The starting design is a nanobody (VHH) modelled against a HigA family addiction module antitoxin from Acetobacteraceae.

Target: MAISRRNMAVALDESEPDVRLLNVHPGEVLGEEFMKPLGLSARGLAREIDVPPNRITEILNGERDVSARTVILLGERLGTSPEFWMNLQVAYDLEEARAAMRRVA

Starting binder: QVQLQESGGGLVQAGGSLRLSCAASGSISSLDRLGWYRQAPGKQRELVAVIVLSITNYADSVKGRFTISRDNAKNTVYLQMDSLRPEDTAVYYCNALDLSGVLLEYWGQGTQVTVSS

The binder's CDR2 loop lies across target L22, V24 and V29 and the acidic E28, E32 and E33. CDR3 rests against target F84, N87 and L88, while the framework reaches target E95 and R102.

All structures and outcomes here are computed, and none has been checked by experiment. Numbering runs sequentially along each chain, without an antibody scheme. Mutations are always in the binder, and each variant is compared with the baseline, the best design so far.

## D98R and L99F

What do D98R and L99F do in CDR3? The variant is predicted to bind more tightly and becomes the baseline. F99 keeps leucine's contacts with target F84, N87 and L88 and also reaches A91, while binder position 98 has no stable contact before or after. The larger ring may fill this mostly nonpolar patch better, though neither mutation is tested alone.

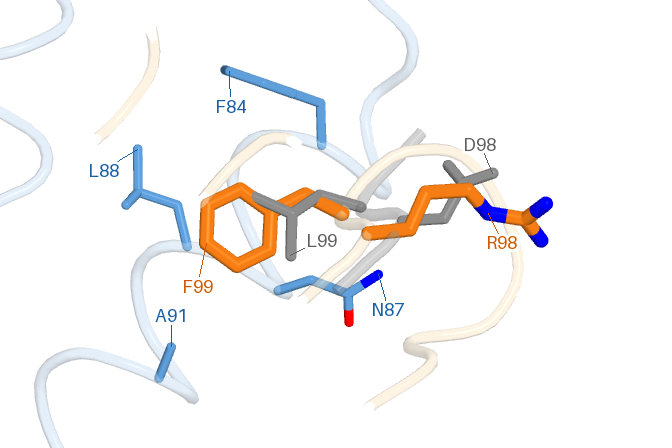
L99F and D98R near target F84, N87, L88 and A91, with old side chains gray, new ones orange and target residues blue. These views use one predicted model apiece and draw its polar contacts as dashes; only those that persist from model to model count as bonds in the text.

## Y58F, F99G and S100T

How does Y58F in CDR2 fare with F99G and S100T in CDR3? The set is computed to be strongly unfavorable, and no reliable complex emerges. Binder Y58 and S100 only graze the target in the baseline, so losing the ring against target F84 and L88 is the likeliest cause.

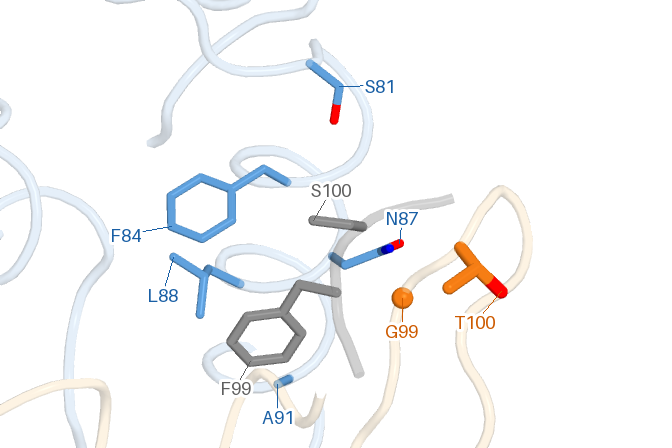
F99G and S100T near target S81, F84, N87 and L88.

## G101D and L103I

What follows from G101D and L103I in CDR3? Predicted binding is much weaker. I103 keeps leucine's contact with target N87 and adds V90, but D101 loses glycine's backbone hydrogen bond to N87. Binder D32 and L53 also leave target F84. Aspartate may restrict the loop or be repelled by nearby target E83.

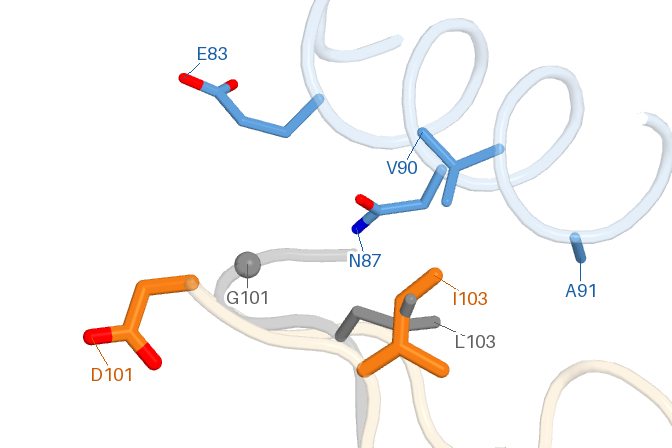
G101D and L103I near target E83, N87 and V90.

## I55Y

Does the aromatic mutation I55Y suit CDR2? This variant is predicted to bind more weakly. Tyrosine keeps most of isoleucine's contacts and gains a hydrogen bond to target E28, but no longer meets target V29. The nonpolar fit seems to be worth more than the new bond.

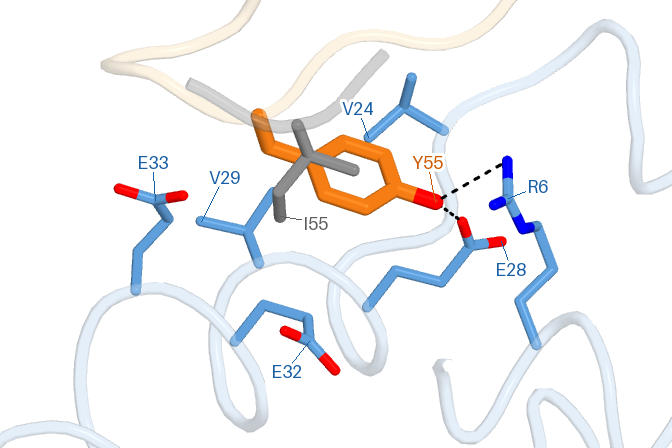
I55Y among target V24, E28, V29, E32 and E33.

## L53Y and A59D

What happens when CDR2 takes L53Y and A59D? The pair is computed to be unfavorable. Y53 meets target E33 and F84 as leucine does, and position 59 still only brushes target L22. Binder D32 loses its contact with F84, but the contacts offer no clear explanation.

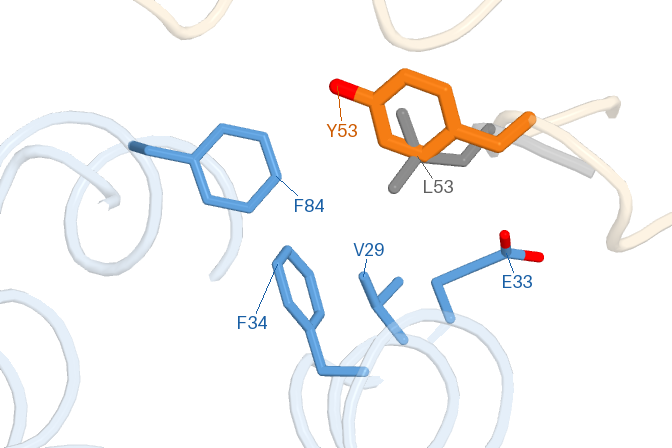
L53Y near target V29, E33, F34 and F84.

## D32Y

How does CDR1 respond to D32Y? The variant is predicted to bind far more weakly. Aspartate lies against target F84, whereas the tyrosine version cannot be placed with confidence. There may be too little room for a bulky side chain.

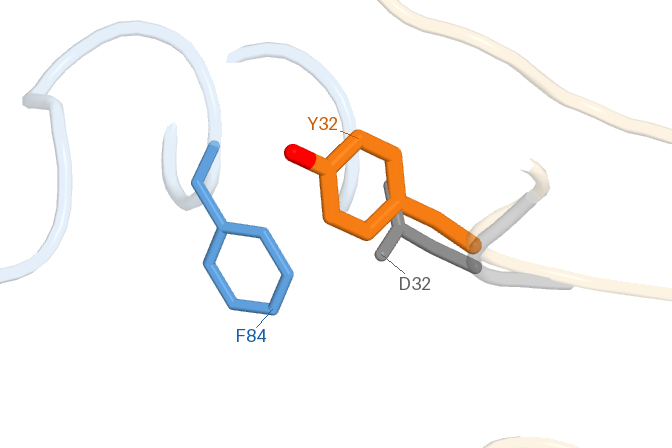
D32Y beside target F84, laid onto the earlier design's pose.

## R33Y and S54H

What comes of R33Y in CDR1 with S54H in CDR2? Together they are computed to be highly unfavorable. H54 keeps serine's hydrogen bonds to target E33 and adds packing, while binder Y33 loses arginine's faint contact with target E95. The binder shifts, and its Y37 no longer bonds to or touches E95. That loss may explain the result, and either mutation could cause it.

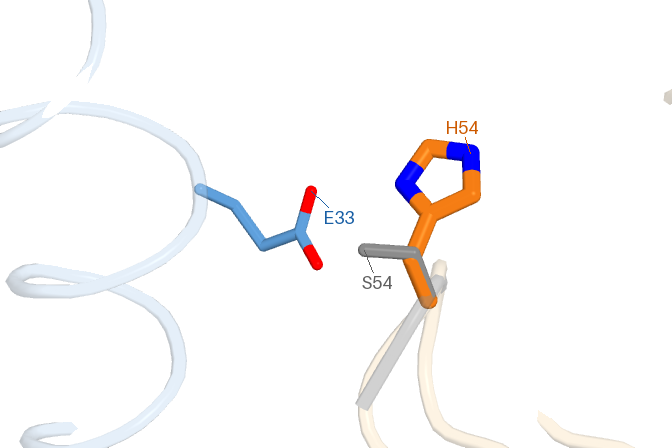
S54H beside target E33.

## Y58S

Does shrinking a CDR2 side chain with Y58S matter? The variant is predicted to bind more tightly and is carried forward as the baseline. Both residues merely skim target L22, and binder Y37 loses some packing against target E95, so the contacts do not account for the gain.

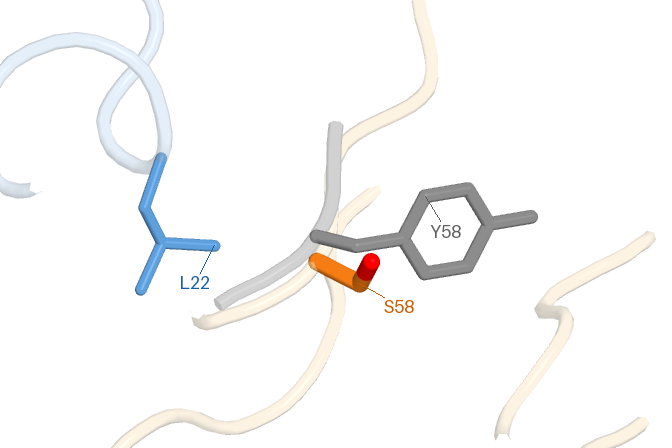
Y58S beside target L22.

## D32I and N57E

What is the effect of D32I in CDR1 with N57E in CDR2? Binding is predicted to be much weaker, with no dependable placement. In the baseline, binder D32 touches target F84, and N57 hydrogen bonds to the backbone of target L21. Glutamate cannot donate that bond and may be repelled by target E28, while isoleucine may crowd F84.

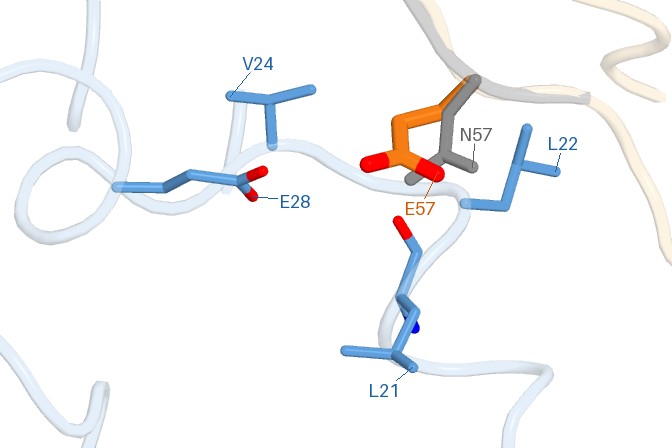
N57E near target L21, L22 and E28, laid onto the earlier pose.

## I55Q

How does the polar mutation I55Q fare in CDR2? It is computed to be very unfavorable and leaves the binding arrangement uncertain. Isoleucine covers target V24 and V29 amid E28, E32 and E33. Despite those acidic neighbors, the spot appears to need a hydrophobic side chain.

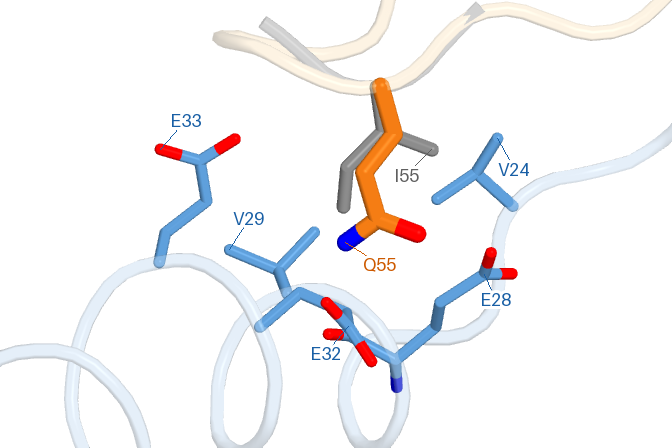
I55Q near target V24, V29 and E33, laid onto the earlier pose.

## S58Q

What does lengthening a CDR2 side chain with S58Q do? Predicted binding is essentially unchanged, and the baseline keeps serine. Glutamine has the same marginal contact with target L22, as fits a position at the rim of the interface.

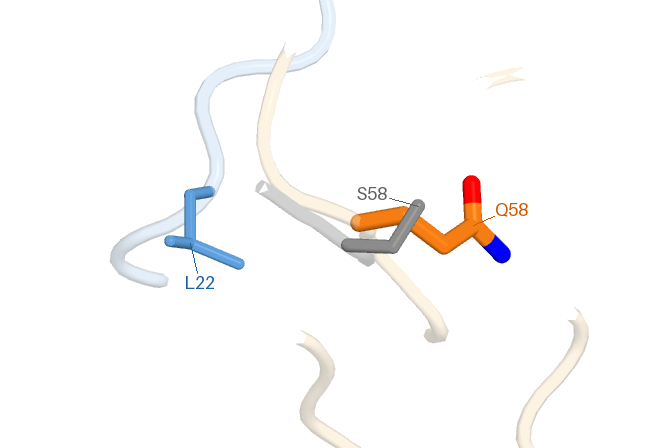
S58Q beside target L22.

## D32P, S54T and N57H

How does D32P in CDR1 combine with S54T and N57H in CDR2? The combination is computed to be favorable and becomes the baseline. H57 trades asparagine's bond to the target L21 backbone for a hydrogen bond to target E28, and lies against L22, V24 and E28. T54 keeps serine's bonds to target E33 and adds packing, plausibly through its methyl group. P32 gives up the contact with target F84.

Elsewhere, binder E46 gains a salt bridge to target R102 as binder R45 loses its backbone bond there. Closer CDR2 packing may drive the gain, but no single mutation can be credited.

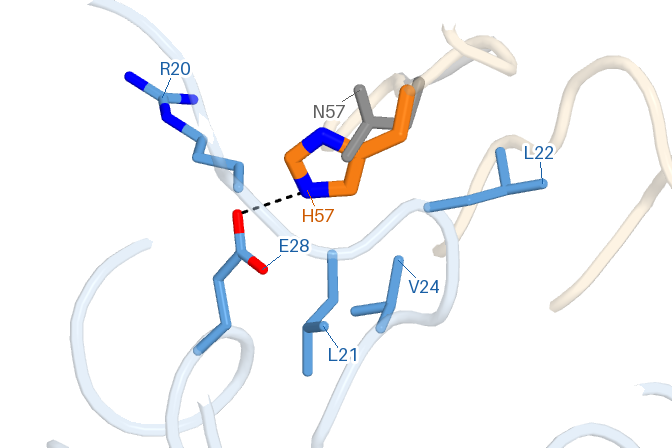
N57H among target L21, L22, V24 and E28.

## I55K and L103R

What if I55K and L103R bring positive charge to CDR2 and CDR3? The variant is predicted to bind much more weakly and has no trustworthy pose. Lysine might seem to suit the target's glutamates, but I55 also covers target V24 and V29, and L103 lies on target N87, V90 and A91. Burying charge on either patch is probably costly.

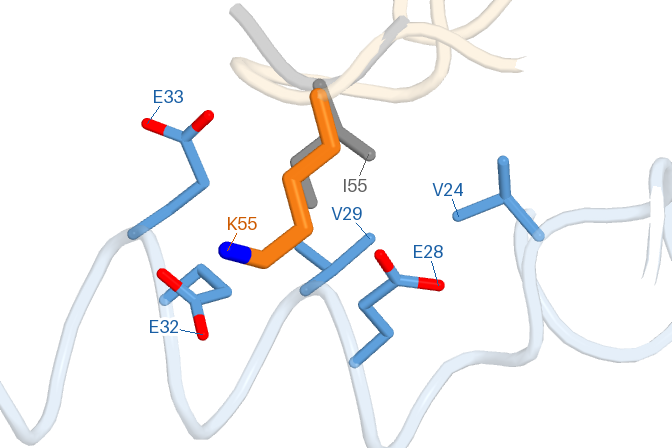
I55K near target V24, E28, V29 and E33, laid onto the earlier pose.

## R33M and L53V

Where do R33M in CDR1 and L53V in CDR2 lead? They are computed to be strongly unfavorable, and the binder's position becomes unclear. In the baseline, binder R33 grazes target A91 and E95, and L53 leans on target E33. Losing a positive charge near E95 could matter, as could valine's shorter reach.

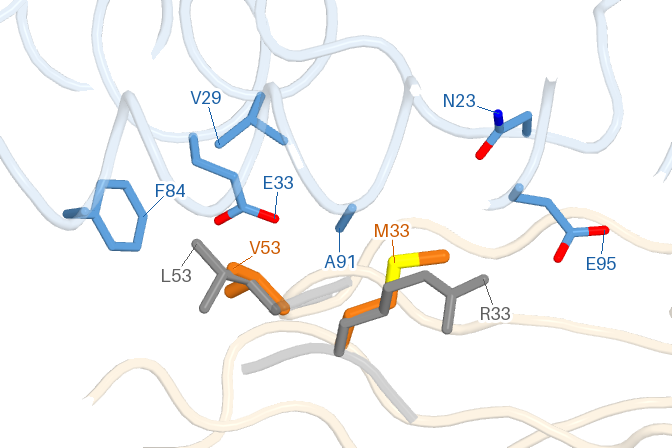
R33M and L53V near target E33, F84 and E95, laid onto the earlier pose.

## H57I, A59Y and F99T

What do H57I and A59Y in CDR2 do alongside F99T in CDR3? Much weaker binding is predicted, without a convincing complex. Isoleucine cannot make histidine's hydrogen bond to target E28, and threonine offers target F84 and L88 less surface than phenylalanine. Either may be responsible, as may the added bulk of Y59 near target L22.

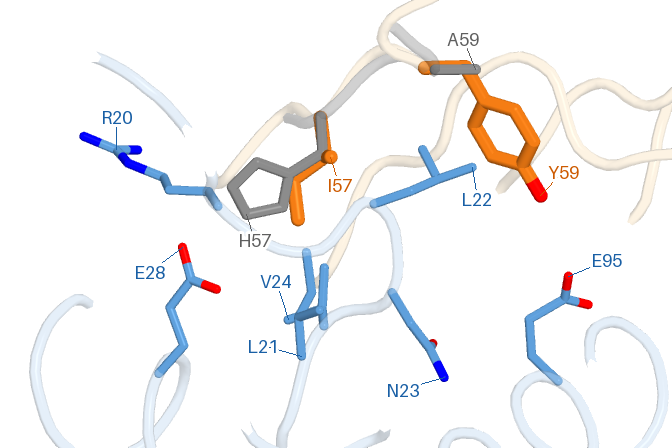
H57I and A59Y near target L22, V24 and E28, laid onto the earlier pose.

## S58R, S100D and G101M

How does S58R in CDR2 work with S100D and G101M in CDR3? This variant is predicted to bind more weakly. Binder positions 58 and 101 stay peripheral, while D100 loses serine's backbone hydrogen bond to target N87 and sits near target E83, where like charges may repel. The salt bridge from binder E46 to target R102 also disappears.

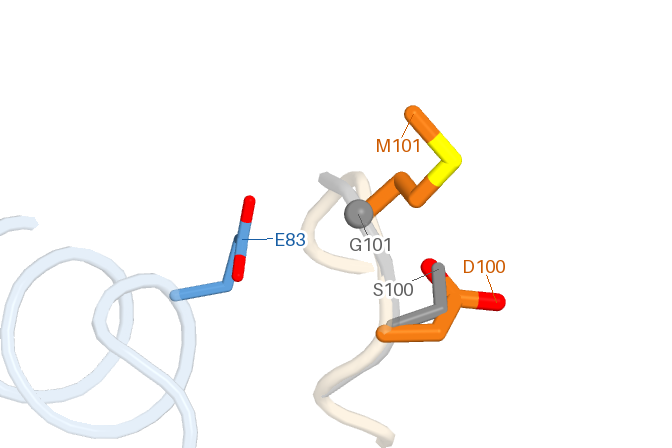
S100D and G101M beside target E83.

## L53S and I55V

What happens when L53S and I55V shorten side chains in CDR2? The change is computed to be highly unfavorable. The binder adopts a different pose: position 53 leaves target E33, and position 55 moves from the target's V24 and V29 patch to L78 and G79. The smaller residues may offer too little surface to hold the loop in place.

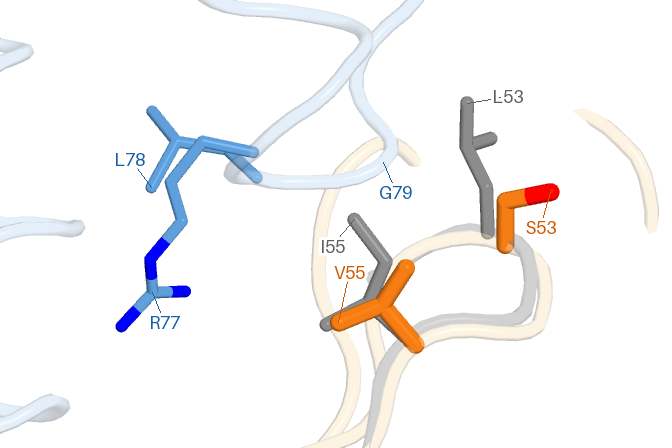
L53S and I55V near target R77, L78 and G79, with the old binder laid onto the new pose.

## L53H and V102L

What results from L53H in CDR2 with V102L in CDR3? The variant is predicted to bind far more weakly, and its orientation is unresolved. In the baseline, binder V102 hardly reaches target N87, whereas L53 sits against target E33. The more polar histidine is therefore the likelier cause, though the pair is not separated.

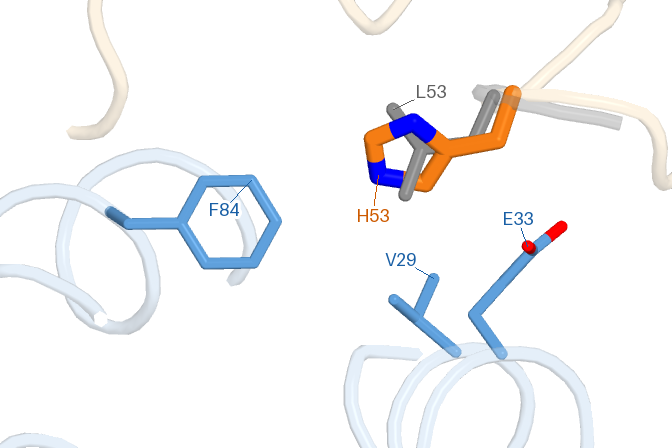
L53H near target V29, E33 and F84, laid onto the earlier pose.

## What the target wants

The best design carries D32P, S54T, N57H, Y58S, D98R and L99F. It is predicted to bind far more tightly than the start, with a confidently modelled interface.

Final binder: QVQLQESGGGLVQAGGSLRLSCAASGSISSLPRLGWYRQAPGKQRELVAVIVLTITHSADSVKGRFTISRDNAKNTVYLQMDSLRPEDTAVYYCNALRFSGVLLEYWGQGTQVTVSS

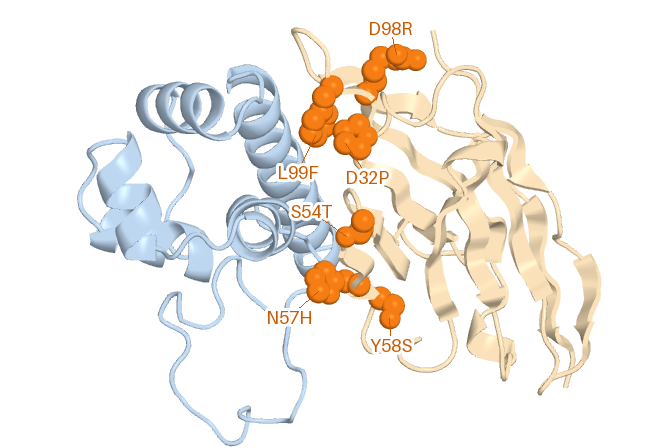
The whole final complex, with the target pale blue, the binder pale orange and side chains that differ from the start as orange spheres.

The predictions favor nonpolar packing bordered by hydrogen bonds. In CDR2, the clearest preference is for isoleucine at 55, over target V24 and V29. Around it they favor leucine at 53, a small hydroxyl residue at 54 bonding to target E33, and histidine at 57 bonding to target E28.

In CDR3, they favor a large hydrophobic residue at 99 against target F84 and L88, leucine at 103 against target V90 and A91, and a backbone able to bond to target N87. Binder Y37 adds a hydrogen bond to target E95, and binder E46 and E105 form salt bridges with target R102 and R98, respectively. At binder position 58, serine or glutamine does better than tyrosine.

The predictions disfavor tyrosine or glutamine at binder position 55 and tyrosine at 32. Less certainly, since the evidence comes from combined mutations, they argue against small residues at 99, replacing binder R33 or L53, positive charge at 55 or 103, and acidic residues at 57, 100 or 101, near the target's own glutamates.